# Substitutions in a helical minibinder against a DUF3299 protein

The starting design was a 93-residue helical minibinder, modelled against a DUF3299 domain-containing protein from Phenylobacterium sp.

Target: MSPLRRLLVILPLWLGLGGWTFPSQDLNVEPPQWQGGHIESLDPMWNLLNEAHVAVDRKRGAMVASFPGDLQQLNGRVMKVEGFILPLETGSEMRHFALTRRNSGCPFCPPNLPTEAVEVTLLKPIKMGPELVTITGTMTLRTSSDAGLFYEMRNAKAE

Starting binder: SEIERKFRNFFVLLHFAVNEVALKSDDEEEVVKLKEKYQEVAAVYLKADVDSKKDRKKLIKAYRELFEEIKERFGDYVEEDFLELLERKLDAL

Predicted complex (target, then binder):
Amino acid sequence: MSPLRRLLVILPLWLGLGGWTFPSQDLNVEPPQWQGGHIESLDPMWNLLNEAHVAVDRKRGAMVASFPGDLQQLNGRVMKVEGFILPLETGSEMRHFALTRRNSGCPFCPPNLPTEAVEVTLLKPIKMGPELVTITGTMTLRTSSDAGLFYEMRNAKAE
Amino acid sequence: SEIERKFRNFFVLLHFAVNEVALKSDDEEEVVKLKEKYQEVAAVYLKADVDSKKDRKKLIKAYRELFEEIKERFGDYVEEDFLELLERKLDAL
């Protein structure tokens, strides 16, 4: 009885019978949303940016980073990165912000590492919003930062 | 200005300190409360005129209150060298 009962529970996977077996319909689970928006960017660029190694340099009083060779090649390149805005200045329009992999305004969202933030300076300000933006600009890699921001995009524009 | 840069830099460092707690702590409710306190600090920062001595004092107080909470309650989740860096930069504001 007991072995047949376990087999019957397994069988509902493709026979549709079972005590309280759940439909697998929602295994296409979207990431949890916060206020109807996304919680993270799926841009694969973040995986490359996450390859940097970050440490504190006590003698310099700064955070420092080292970049693997494939990441180092991004230095000086025009790049496109999708992310969320962490404001770095006041107002409803913004030229200067950190672009982050995960929604930094969401207390329930996963946290951002320092390698999951890009300091952005736009040519033209944009309206602030809680949703994903896509930024194109010239990437600069920093080996030292007083703020722990190791990626910079200047002369950037929002799409 | 250099004053604006120093206050902005600390705002970002404090964000990463909260994030380090969030990465390592299993206490989801306390992490959410800590992130909400950071959002309160962010509201003070974003409204501050750092050329105003009054606004600088308010902002330093907000930074200190959150930093001391992280140090006292969540210090085991933040690298010791990073806590030392934060305290030194905060004291210099």

Binder helix 1 ran from the target's D146–L149 loop toward its P111–P114 stretch, also touching L86 and L88. Helix 2 lay against the target's G105–C109 loop and its P87 and L88, while helix 4 covered target V56, R58, G61 and A62.

All structures and outcomes here came from computation, with no experimental test. Substitutions are always in the binder, and each step was compared with the parent, the best design up to that point.

## Step 1: F11Y/D81A

F11Y/D81A came out ahead in the prediction. On helix 1, Y11 kept the phenylalanine's contact with target L88 and added a hydrogen bond to the backbone of P87. On helix 4, A81 gave up the aspartate's salt bridge to target R58 but still rested against V56 and R58. Either change could have supplied the gain, and the pair became the parent.

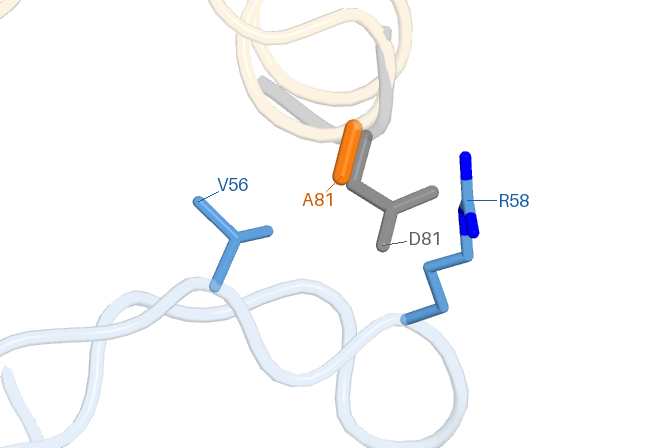
D81A beside target V56 and R58, with the old side chain in gray, the new one in orange and target residues in blue. These views use one predicted model apiece and draw its polar contacts as dashes; the text counts only contacts that most of the models share.

## Step 2: R5Y/A22W

The calculation strongly disfavored R5Y/A22W. Binder R5 had formed a salt bridge with target D146 in the parent, whereas Y5 found no lasting partner. W22 spread from alanine's contact with target P111 across F108, C109 and P110, while binder H15 lost target L86 and binder F16 lost L149. The bulky indole may have unsettled helix 1.

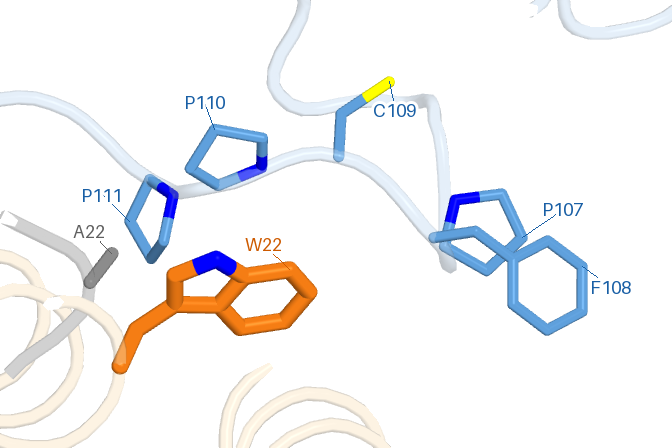
A22W with target residues P107 through P111.

## Step 3: Y11N/A81I

Y11N/A81I finished level with the parent. N11 lost the tyrosine's hold on target P87 and L88, and I81 touched V56 and R58 as alanine had. Either the tyrosine's contacts mattered little or the larger hydrophobe at 81 made up for them.

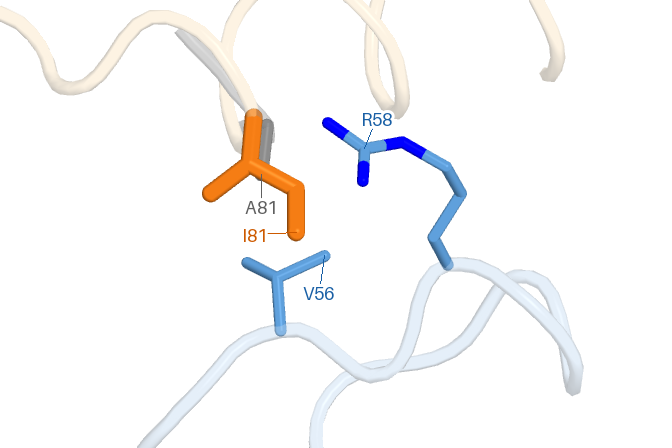
A81I with target V56 and R58.

## Step 4: Q39L/R88Q

The prediction hardly moved for Q39L/R88Q. On helix 2, L39 traded a hydrogen bond to the backbone of target G105 for packing against G105 and P107. On helix 4, Q88 lost the bond to target R58's backbone and only grazed G61. Neither bond appeared essential.

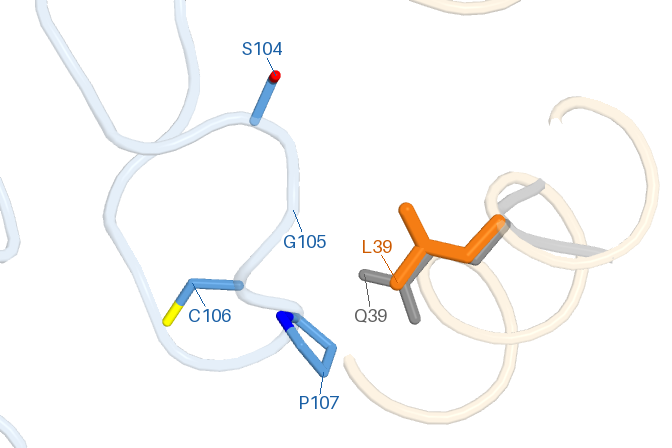
Q39L with target residues S104 through P107.

## Step 5: L13W/L46R

L13W/L46R was computed to be highly unfavorable. Where L13 had touched target A147, W13 packed against D146 and A147 and hydrogen-bonded to their backbone. R46 kept the leucine's contact with target P87. However, binder R5, V12 and F16 lost target D146, A147 and A117, respectively. Crowding at 13 or a charge beside the proline could have been responsible.

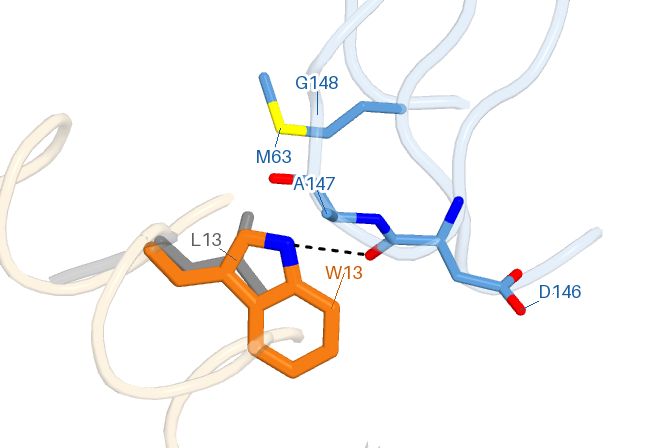
L13W with target M63, D146, A147 and G148.

## Step 6: L13Q/L46F

L13Q/L46F came out behind in the prediction. Q13 kept target A147 and bonded to the backbone of D146, while F46 extended from P87 to E89 and T90. The binder shifted, its R5 and N9 leaving target D146 and its Y11 leaving L88. As in step 5, both leucines changed together, so neither could be singled out.

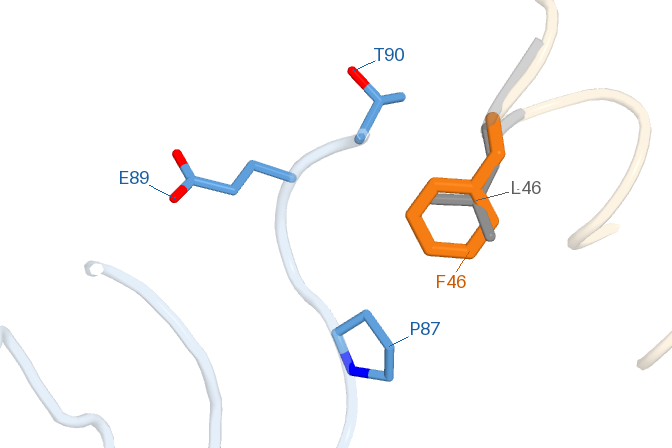
L46F with target P87, E89 and T90, the old binder overlaid on the new pose.

## Step 7: V12F/L23F

V12F/L23F was disfavored by the calculation. F12 kept target L149, left A147 and reached L86, L88 and A98. F23 added target N112 and L113 to its P111 contact. Meanwhile binder F16 lost target L113, A117 and L149, suggesting that the new rings displaced a well-seated neighbor.

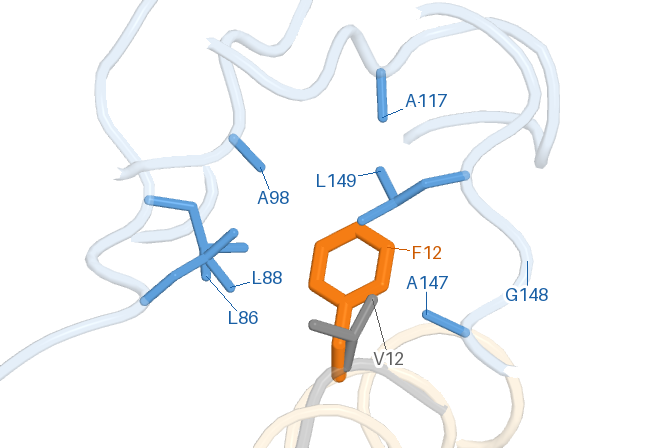
V12F with target L86, L88, A98, A117 and A147 through L149.

## Step 8: F82I/R88L

F82I/R88L made no appreciable difference to the prediction. I82 only brushed target V56, which the phenylalanine had packed against. Leucine at binder position 88 lost the bond to target R58 and scarcely reached G61. Binder L13 and K89 picked up target M63 and G61, perhaps compensating.

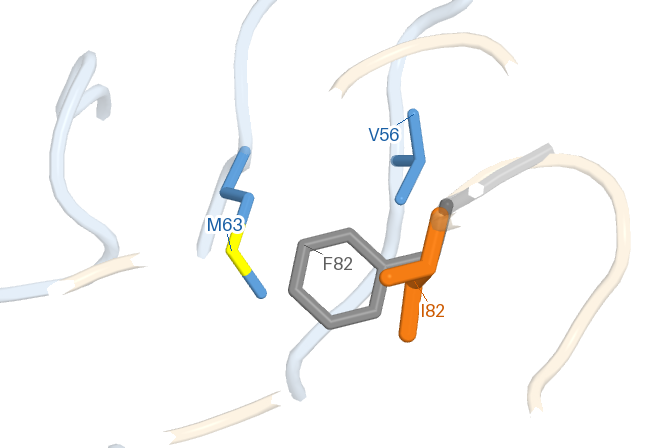
F82I with target V56 and M63.

## Step 9: A22S/E79M

The calculation was indifferent to A22S/E79M. Serine, close to alanine in size, preserved the contact with target P111. In a binder loop, E79 had only skimmed target V56, and M79 made no lasting contact, so little was at stake there.

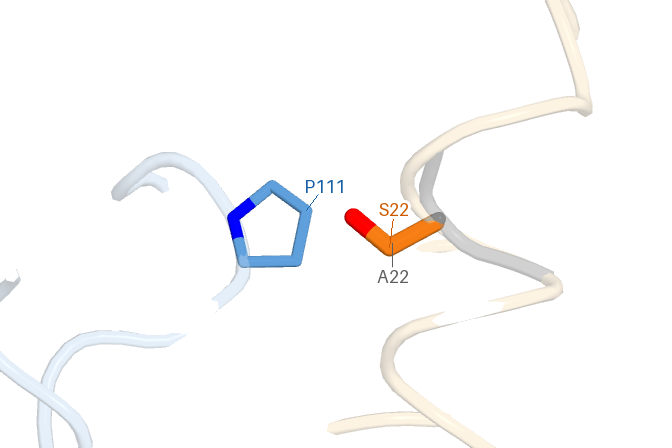
A22S with target P111, the old binder overlaid on the new pose.

## Step 10: N9H/E36M

N9H/E36M was computed to be neutral. H9 lay against target D146 and A147 just as asparagine had. M36 kept the glutamate's contact with target P107 and added F108, but the extra nonpolar contact brought no evident benefit.

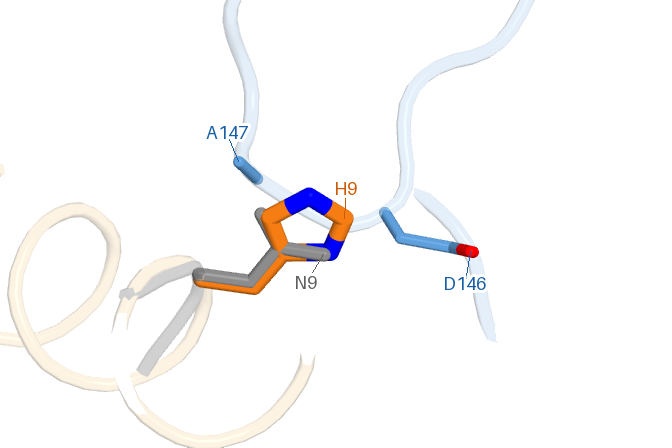
N9H with target D146 and A147.

## Step 11: E36W/E84W

E36W/E84W came out about even with the parent. W36 still touched only target P107. W84 replaced a salt bridge to target R58 with packing on R58 and G61, while binder Q39 and R88 lost their hydrogen bonds. The new packing may have offset the polar losses.

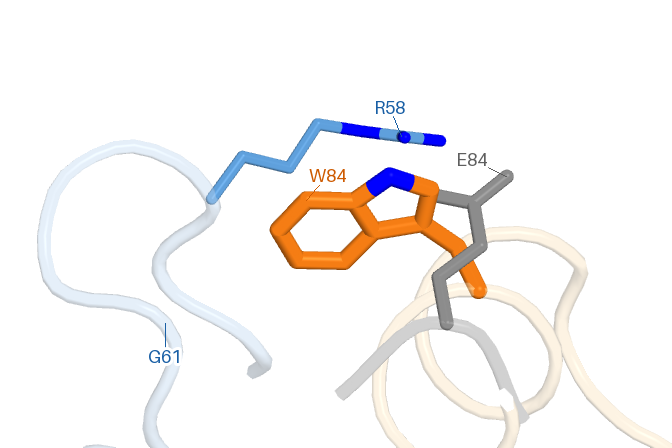
E84W with target R58 and G61.

## Step 12: N19S/L23D

N19S/L23D was neither favored nor disfavored. S19 packed less widely than asparagine but retained target P111 and the hydrogen bond to the N112 backbone, which a hydroxyl can also make. D23 touched target L113 in place of P111, suggesting that this position did not require a hydrophobe.

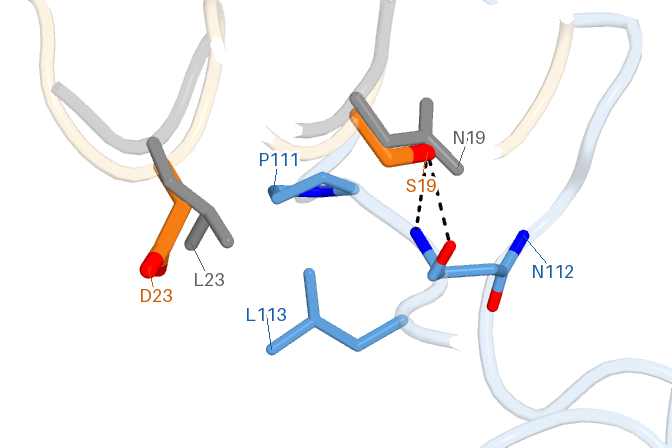
N19S and L23D with target P111, N112 and L113.

## Step 13: N19D/L85Q

The prediction was essentially unchanged by N19D/L85Q. Like serine, D19 kept target P111 and the N112 backbone bond. Q85 preserved leucine's packing on target V56, G61 and A62 and bonded to the G61 backbone. Nearby, binder E80 gained a salt bridge to target R58, while binder F82 and R88 lost their contacts.

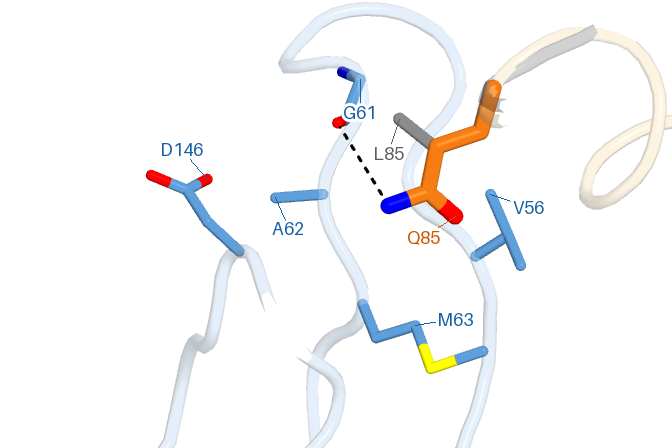
L85Q with target V56, G61, A62, M63 and D146.

## Step 14: K35E/Y45F

K35E/Y45F was computed to be unfavorable. Binder K35 had donated hydrogen bonds to the backbone of target P107 and C109, whereas E35 merely packed on P107. Without the tyrosine hydroxyl, F45 lost its bond to the target L88 backbone and was left almost out of contact. Removing these helix 2 donors probably caused the setback, though their shares were unresolved.

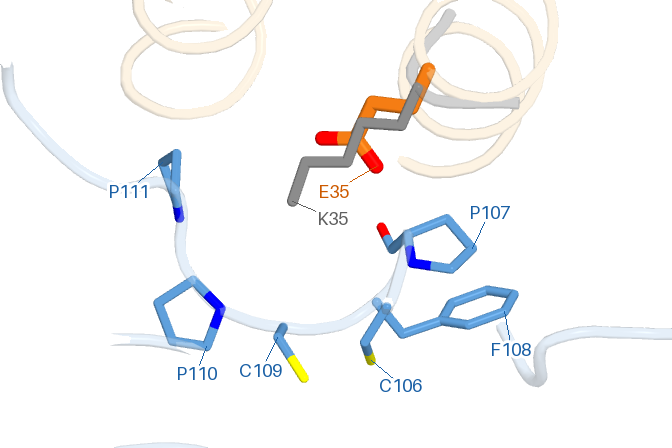
K35E with target residues C106 through P111.

## Step 15: H15F/E20Y

The calculation favored H15F/E20Y. F15 kept the histidine's contact with target L86 and added S104 and N112. E20 had lacked a steady partner, but Y20 lay against target L113 and P114. The rings plausibly buried more surface on either side of binder F16. Although binder R5 lost its salt bridge to target D146, this design became the parent.

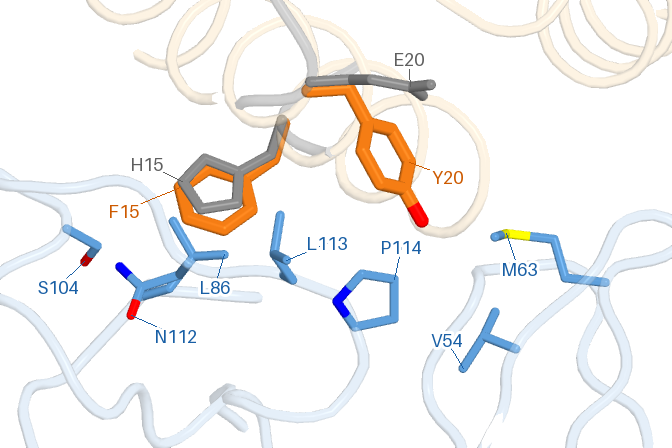
H15F and E20Y with target V54, M63, L86, S104, N112, L113 and P114.

## Step 16: Y20L/F82L

Y20L/F82L roughly tied with the new parent. L20 lost target P114 and barely reached L113, while L82 kept V56 but lost M63, which binder L13 picked up. Giving up Y20's packing at no net cost hinted that F15 mattered more in step 15, though no variant isolated it.

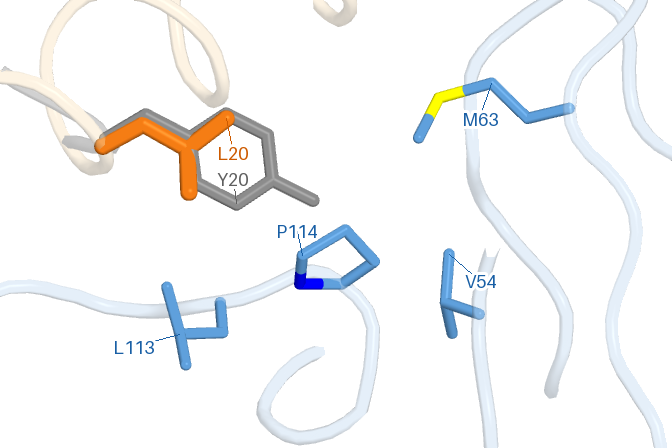
Y20L with target V54, M63, L113 and P114.

## The resulting design

The best design came from step 15 and carried F11Y/H15F/E20Y/D81A. It came out far ahead of the start in the prediction, with a confidently modelled interface.

Final binder: SEIERKFRNFYVLLFFAVNYVALKSDDEEEVVKLKEKYQEVAAVYLKADVDSKKDRKKLIKAYRELFEEIKERFGDYVEEAFLELLERKLDAL

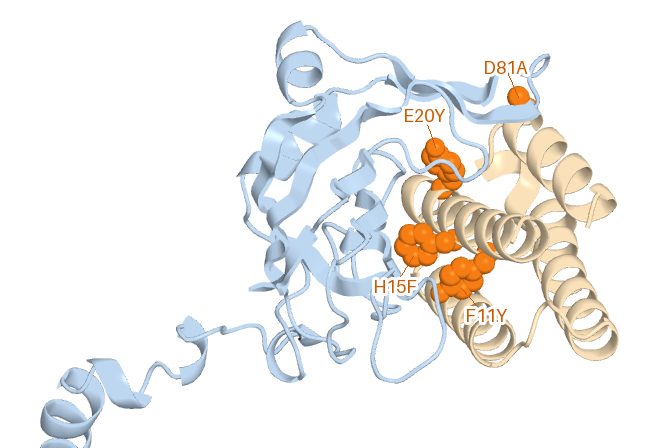
The final complex, with the target in pale blue, the binder in pale orange and side chains that differ from the start as orange spheres.

## What this target wants from a binder

The predictions favored a nonpolar face on helix 1, with binder F16 seated among target L113, P114, A117, G148 and L149, and compact V12 and L13 beside A147. Aromatic residues at binder 15 and 20 were favored together, although leucine could serve at 20. Tyrosine at 11 and alanine at 81 were also favored as a pair, without either proving indispensable.

Exposed target backbone appeared to suit polar partners. The calculation favored keeping the binder's K35 and Y45 as donors, and accepted asparagine, serine or aspartate at 19, each bonding to target N112. Helix 4 was more permissive, tolerating the loss of its salt bridges to target R58.

The main thing to avoid appeared to be bulk at already fitted sites. Large aromatics at binder 12, 13 or 22 each occurred in a disfavored pair and coincided with lost F16 contacts. Replacing L13 and L46 together was also disfavored. Since every step changed two residues, these single-position preferences remained inferences.